User: What surface of the flagellar protein FlgN from a Spirochaetota bacterium does this minibinder cover? These are the starting sequences.

Target: MREGIIMEKRVRELLDIMDILIEQHKKLIVNEEEKIEAIINQDWKSVEVLLRESESILAEINRSEKLREKIMKNLGYDLDTPLSELAESLPSDVYVDLKLSRERLIDAIEKLKSVNNRTKTLLEDSLEIINFTLGLISNGNKATKTYGLSGEEVTESKDTSSFVLDFKA

Binder: MEDIIKKLEKIKKKIEKIKDSKDSEEVYKEILIILVLLQSFKPFRPVFGDDDDDEDEKEIEEEIKKLMKELLEALEIVKKKS

Modelled complex:
């Protein structure tokens, strides 16, 4: 009897953290959609701001996931325990709430995966175009700064001299 | 997963070449493109079952974190040069 009340309280904590995770993933979806738009518009300053915001959201998600893991461990489970296994110890109304929360989090994750796939497609094509353009520049067509300093780095243009970046770490 | 590992290896080689570039504005754009791409490769945690890739995904996640840290440091250096 008392253990059932403690179990129900722990499941309520779990439902609360799942609601937080759902909203965090929705924020990340919006951010990712905005990043795609900024990339299309070549607004790289906005891309940087949005990237830093998404890193902050991802850090929040990581903290929320660690809390969810802790709550699950206190219940005697891990993150990949099937929901049906928890259901054996729960009142049916609590189980229904948990099932609905799981479905909503999965839906948010699936939408985020879809948007991430659009980002991958957009950027992988751009990365290939950038590699080709850089090859032309390092062969002396448009590597103006490289030419201005050394005149000719053609022998190493494909290995190290495609770019010359002075990192002051 | 093997496809992602190969993409990460290509990205690592590109990062090394970017560090040698003197065209700050192009490097800024390329670093941001790679950062956004790396972020999109981050794995998702299981939700009550069914994600059997936990060990490989942890290695991938740690490699992504390492690369993003290096790129964010490089980004700050490049921003100061422009």
């Amino acid at each position: 009897m008392r253990e059932g009340i403690i179990m129900e309280k722990r499941v309520r904590e779990l439902l609360d953290i799942m609601d937080i995770l759902i909203e965090q993933h929705k924020k990340l979806i919006v951010n990712e959609e905005e990043k795609i738009e900024a990339i299309i518009n070549q607004d790289w300053k906005s891309v940087e701001v949005l990237l830093r915001e998404s890193e902050s959201i991802l850090a929040e998600i990581n903290r929320s996931e660690k809390l969810r893991e802790k709550i699950m461990k206190n219940l005697g489970y891990d993150l990949d325990t099937p929901l049906s296994e928890l259901a054996e110890s729960l009142p049916s109304d609590v189980y229904v709430d948990l099932k609905l929360s799981r479905e909503r989090l999965i839906d948010a994750i699936e939408k985020l995966k879809s948007v991430n796939n659009r980002t991958k497609t957009l950027l992988e094509d751009s990365l290939e175009i950038i590699n080709f353009t850089l090859g032309l520049i390092s062969n002396g067509n448009k590597a103006t700064k490289t030419y201005g300093l050394s005149g000719e780095e053609v022998t190493e243009s494909k290995d190290t001299s495609s770019f010359v970046l002075d990192f002051k770490a | 997963m093997e496809d992602i590992i190969k993409k990460l290896e290509k990205i690592k080689k590109k990062i090394e070449k970017i560090k040698d570039s003197k065209d700050s504005e192009e490097v800024y754009k390329e670093i941001l493109i790679i950062l956004v791409l790396l972020q999109s490769f981050k794995p998702f945690r299981p939700v009550f079952g069914d994600d059997d890739d936990d060990e490989d995904e942890k290695e991938i996640e740690e490699e992504i974190k390492k690369l993003m840290k290096e790129l964010l440091e490089a980004l700050e250096i490049v921003k100061k040069k422009s």

Model: It covers a long, mostly helical face. The binder's second helix lies along target W44, L51, L123 and I130, with charged residues nearby, and the following loop reaches a hydrophobic pocket around target L14, M18, M72 and L83. All structures and effects on binding here are computed predictions, not measurements.

User: What do the binder substitutions I18V and Q39E do?

Model: They are predicted to be tolerated, with no gain, so the starting design remains the incumbent. Binder Q39 hydrogen-bonds to target K35, S54 and E55. Glutamate forms a salt bridge with K35 but sits near the acidic E32 and E55, so attraction and repulsion may cancel. As the pose shifts, binder V18 meets target I137 and S138.

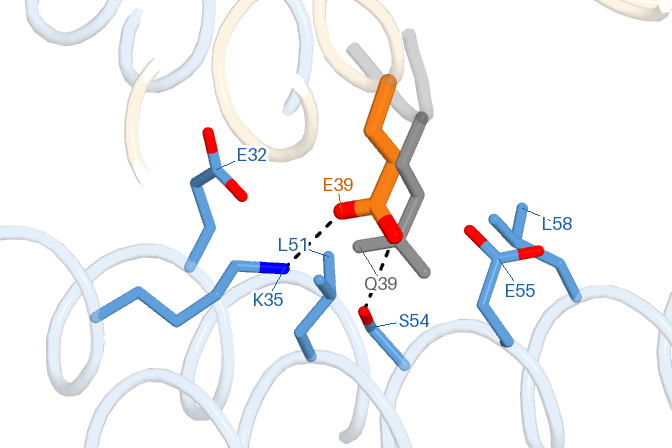
Q39E beside target E32, K35, S54 and E55, with the old side chain gray, the new one orange and target residues blue. Throughout, dashed lines are the polar contacts of just the one model drawn; the description keeps to bonds found in a majority of the models.

User: What about K19R, D20M, K29M and V36R?

Model: This variant is predicted to bind worse and is dropped. Binder V36, in the second helix, rests against target K35 and L123. In a different pose, arginine instead pairs with target E48 and E55, near the like-charged R52. The other substituted residues have no stable contacts, so binder position 29 loses target W44. The salt bridges may not repay the lost packing.

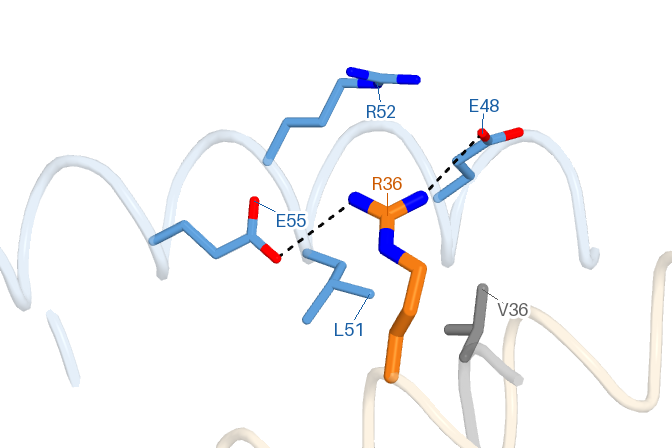
V36R near target E48, R52 and E55, with the old binder superimposed on the new pose.

User: And F44V with G49R, in the loop?

Model: Predicted affinity is about the same, and the incumbent stays. Binder F44 touches target I109, L112 and K113, while the smaller valine misses L112. Arginine loses the backbone hydrogen bond from binder G49 to target D80. The contacts do not explain why these losses cost so little.

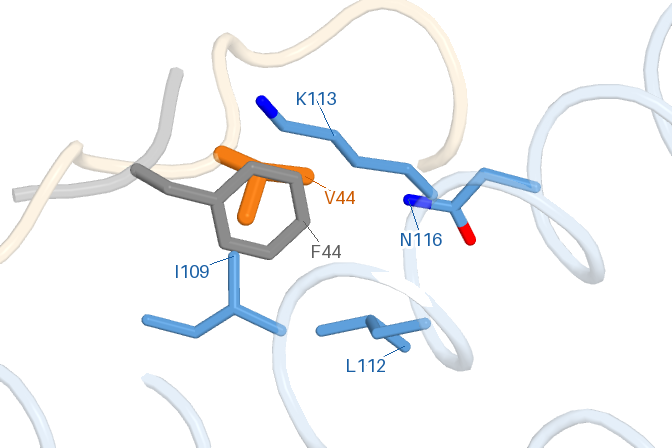
F44V beside target I109, L112 and K113.

User: How do K19L and D20V fare?

Model: They leave predicted binding essentially unchanged and are not kept. In the binder's first loop, leucine touches target F167 as lysine does, and valine loses only a glancing contact with target V164. The added hydrophobic side chains seem to find nothing new to bury.

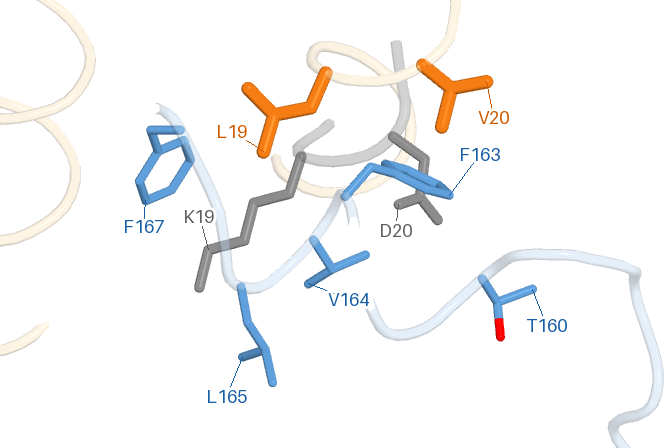
K19L and D20V near target V164 and F167.

User: What happens with E30I and S40A?

Model: The pair is predicted to improve binding and becomes the incumbent. Both sit in the second helix. Binder E30 touches target I130, and isoleucine extends that contact to T133 and L134, plausibly suiting this largely nonpolar patch better than a charge does. Alanine keeps serine's contacts with target N116 and K120 and adds T119. The pose shifts, bringing binder L8 and I11 onto target L127. Neither substitution can take the credit alone.

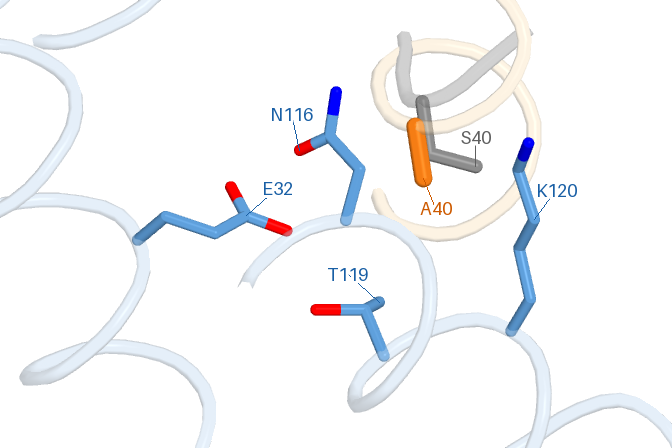
S40A beside target N116, T119 and K120.

User: What about I18V, I33V, F48M and D50H?

Model: Predicted binding is stronger, and all four pass into the new incumbent. Binder M48 occupies much the same pocket as phenylalanine, among target L14, M18, M72, L83, L98 and R102, and adds backbone hydrogen bonds to L79 and L83. Its flexibility may let the loop settle closer. Binder D50 has no stable partner, whereas histidine touches target I106 and hydrogen-bonds to E110. Binder V33 keeps isoleucine's partners, and V18 gives up target L134. The loop is the likelier source of the gain, though no variant isolates it.

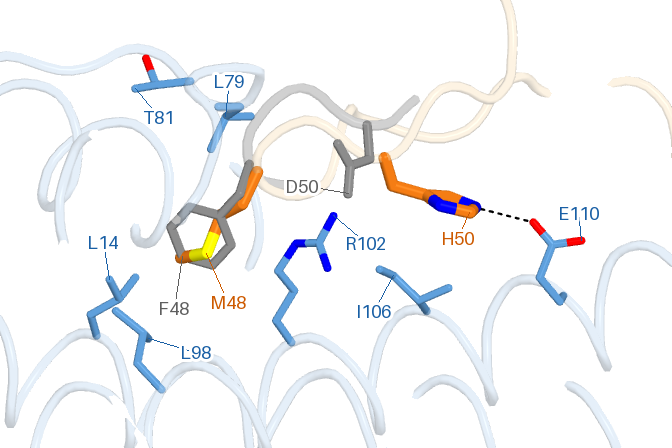
F48M and D50H among target L14, L79, L98, R102, I106 and E110.

User: What follows from I11N, V18Y, L32I and M68L?

Model: Predicted affinity is far lower, so the incumbent stands. The first helix loses its contacts from position 11 to target L127 and from 18 to target I137 and S138. Binder I32 misses target W44, which leucine reaches, and binder L68 leaves target E55. A polar asparagine probably suits L127 poorly, but the losses are spread widely as the pose shifts.

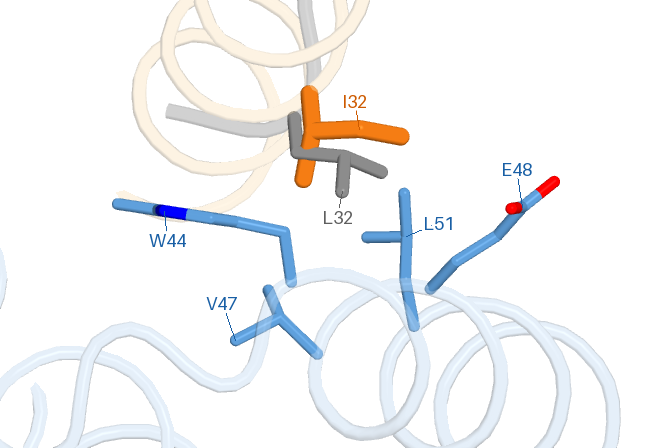
L32I beside target W44, V47 and E48.

User: And D23Y with V33I?

Model: This variant is predicted to bind much worse and is discarded. Binder D23, in the first loop, lies against target I137, which tyrosine only grazes. Isoleucine retains target W44, L123 and I130, but the pose shifts and binder K7 and L8 leave target L127. Since earlier incumbents carry I33, the bulky tyrosine is the stronger suspect, though that remains an inference.

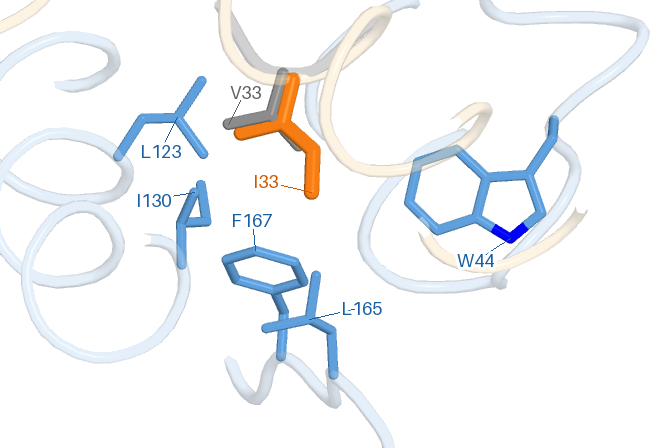
V33I among target W44, L123, I130, L165 and F167.

User: What do K14L, I34L, L37V and F44N do?

Model: They are predicted to impair binding and are not adopted. Binder position 14 trades its hydrogen bond to target N131 for nonpolar contacts, and position 34 stays marginal. Binder L37 spans target K120, L123, E124 and L127, but valine reaches only L123. Asparagine at 44 merely skims the patch that phenylalanine covers. Reduced hydrophobic coverage is a plausible cause.

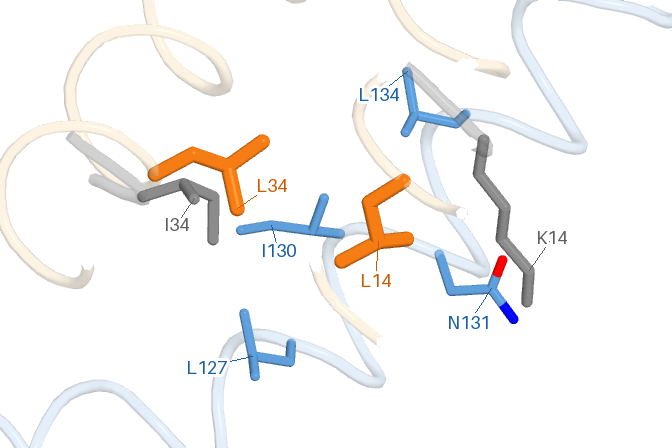
K14L and I34L near target L127, I130 and N131, with the old binder superimposed on the new pose.

User: How about L8K, I34V, M48R and H50Y?

Model: Predicted binding is weaker, leaving the incumbent in place. Arginine at 48 loses methionine's pocket contacts and backbone hydrogen bonds, perhaps because a charge is hard to bury, especially beside target R68 and R102. Binder Y50 touches target L79 instead of I106 and E110. Lysine at 8 loosens the contact with target L127, while position 34 remains peripheral.

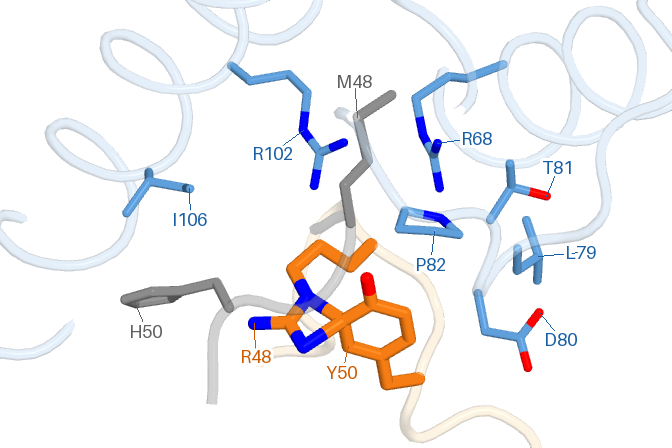
M48R and H50Y near target R68, L79, R102 and I106.

User: What comes of E26L, V36A, A40V and L75F?

Model: The set is predicted to be severely damaging and is rejected. Alanine at 36 only brushes target K35 and L123, where valine sits snugly, and valine at 40 loses target K120. Binder positions 26 and 75 give up target F163 and E48, respectively. Shrinking one side chain while enlarging another a turn away may unseat the second helix, and the pose does shift.

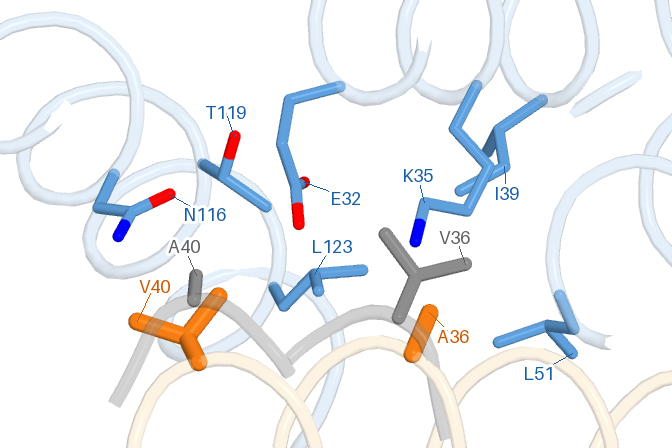
V36A and A40V among target K35, N116, T119 and L123.

User: And D23S, I34W, M48Q and K79N?

Model: Predicted affinity falls sharply, so none is retained. Glutamine at 48 hydrogen-bonds to the backbone of target L79 and T81 but abandons the hydrophobic pocket, which suggests, as arginine does, that the site prefers a nonpolar occupant. Binder S23 loses target I137, and N79 replaces a salt bridge to target E48 with a hydrogen bond. Binder W34 reaches target F167 in a shifted pose.

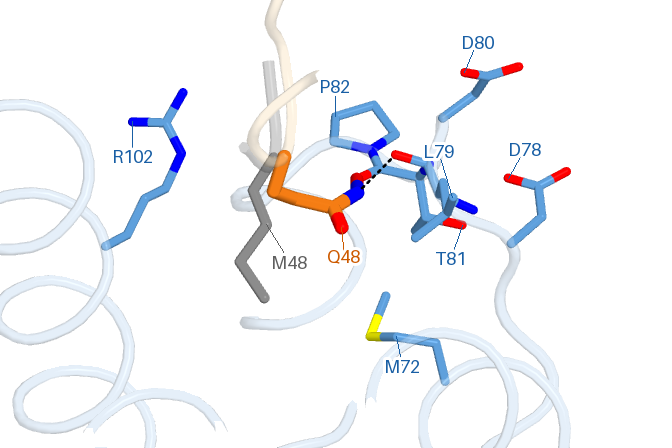
M48Q beside target L79, T81 and R102.

User: What about S21E, R45N, G49L and M68H?

Model: The variant is predicted to bind worse and is set aside. Binder E21 and H68 gain hydrogen bonds to target N141 and E55, respectively. However, position 45 loses target E65 and L79, and leucine at 49 touches target R102 but loses glycine's backbone bond to D80. G49R loses that bond too without a clear predicted penalty, so the wider rearrangement of the loop may matter more.

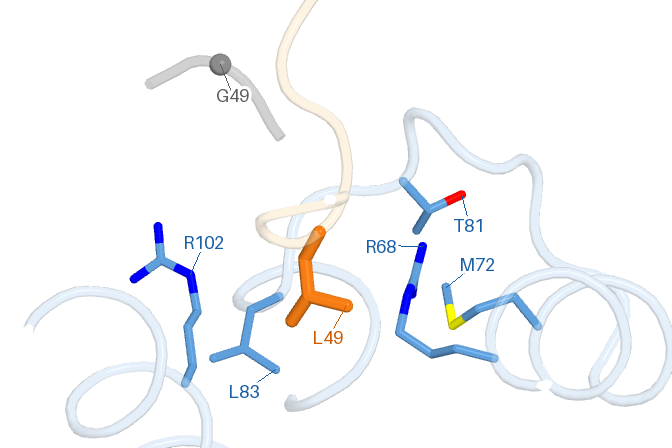
G49L near target R68, T81 and R102, with the old binder superimposed on the new pose.

User: How do V18A, L37N, V47R and L75M fare?

Model: Predicted binding is much weaker, and the incumbent holds. Binder V47 lies against target L105 and I106. Arginine leaves them for a salt bridge with target E69, close to the like-charged R68. Binder N37 keeps only target L123, A18 loses target S138, and M75 still touches target E48. Polar replacements at 37 and 47 probably sacrifice useful hydrophobic burial.

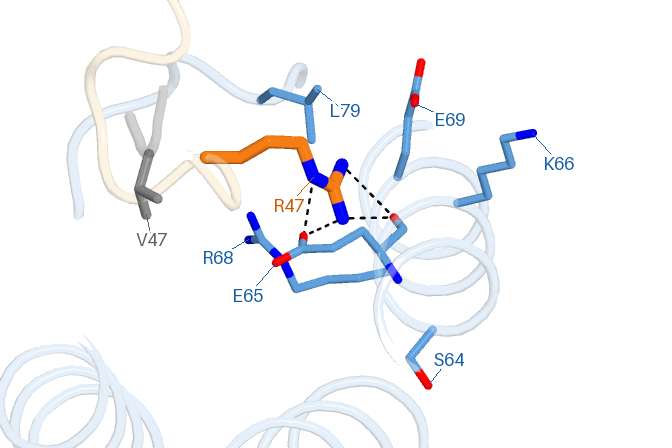
V47R near target E65, R68 and E69, with the old binder superimposed on the new pose.

User: And E26I with K29R?

Model: These are predicted to be tolerated, without displacing the incumbent. Early in the second helix, position 26 swaps target F163 for I137, while arginine keeps lysine's contact with target W44 and adds F167. This edge of the interface appears permissive.

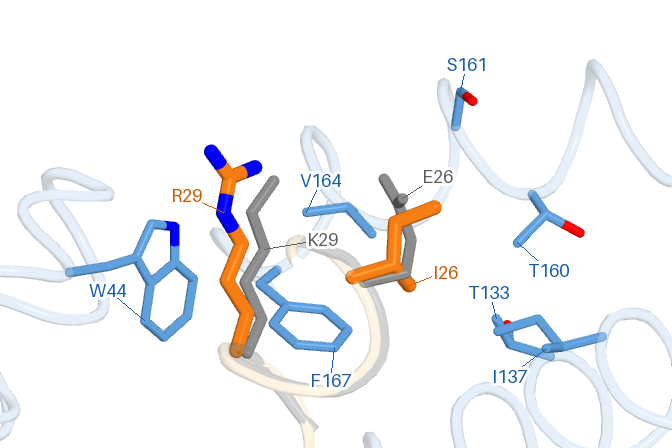
E26I and K29R near target W44, I137 and F167.

User: What happens with I30V, L32I, A40Y and F41I?

Model: They are predicted to impair binding greatly and are not carried forward. Tyrosine at 40 keeps alanine's partners and adds a hydrogen bond to target E32, yet its bulk may crowd the helix. Binder I32 again misses target W44, I41 loses target E124, and V30 keeps target I130 and L134. The contacts only partly explain so large a drop.

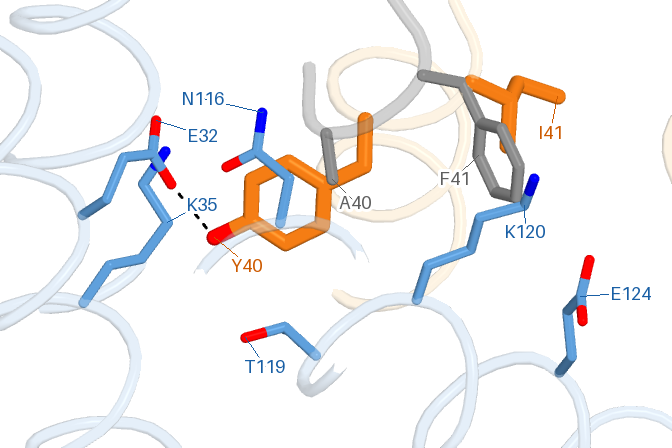
A40Y and F41I among target E32, N116, K120 and E124.

User: What about Y28R, F41W, K42R and D52I?

Model: Predicted affinity is roughly level, so the incumbent is unchanged. Binder position 28 exchanges a hydrogen bond to target E48 for a salt bridge, and W41 adds a hydrogen bond to target E124. Binder R42 and I52 lose salt bridges to target E55 and K113, respectively, though isoleucine gains contact with target I109. Gains and losses may balance.

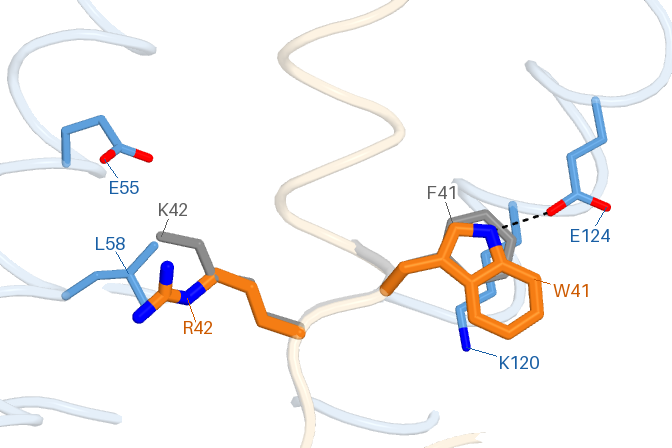
F41W and K42R beside target E55, L58, K120 and E124.

User: Which design comes out best overall?

Model: The one carrying I18V, E30I, I33V, S40A, F48M and D50H. It is predicted to bind better than the start, with a confidently modelled interface.

Final binder: MEDIIKKLEKIKKKIEKVKDSKDSEEVYKIILVILVLLQAFKPFRPVMGHDDDDEDEKEIEEEIKKLMKELLEALEIVKKKS

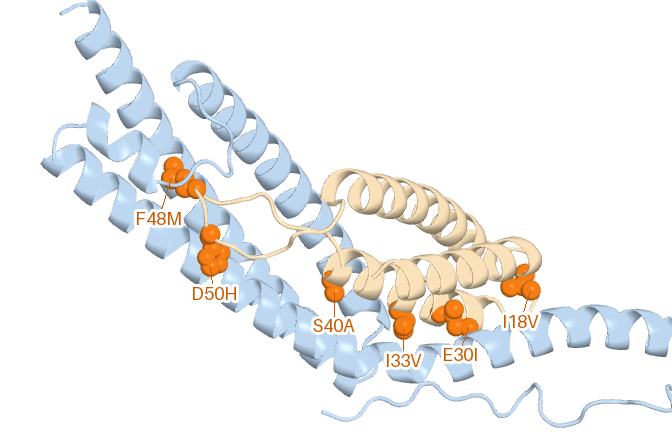
The final complex, with the target pale blue, the binder pale orange and side chains that differ from the start as orange spheres.

User: So what does this target want from a binder?

Model: The predictions favor a hydrophobic second helix supported by the first helix and anchored by the following loop, although grouped substitutions leave individual contributions uncertain. Binder I30, L32, V33, V36 and L37 cover target W44, L123, L127, I130 and L134, with binder L8 and I11 also on L127. Position 40 appears to suit a small residue and 41 an aromatic one. In the loop, the predictions favor nonpolar V47 against target L105 and I106, methionine at 48 in the pocket, and histidine at 50 beside target E110.

The predictions disfavor variants with charged or polar residues at binder positions 11, 36, 37, 47 and 48, or with more bulk at 40. New salt bridges and hydrogen bonds do not appear to compensate for losing that nonpolar fit.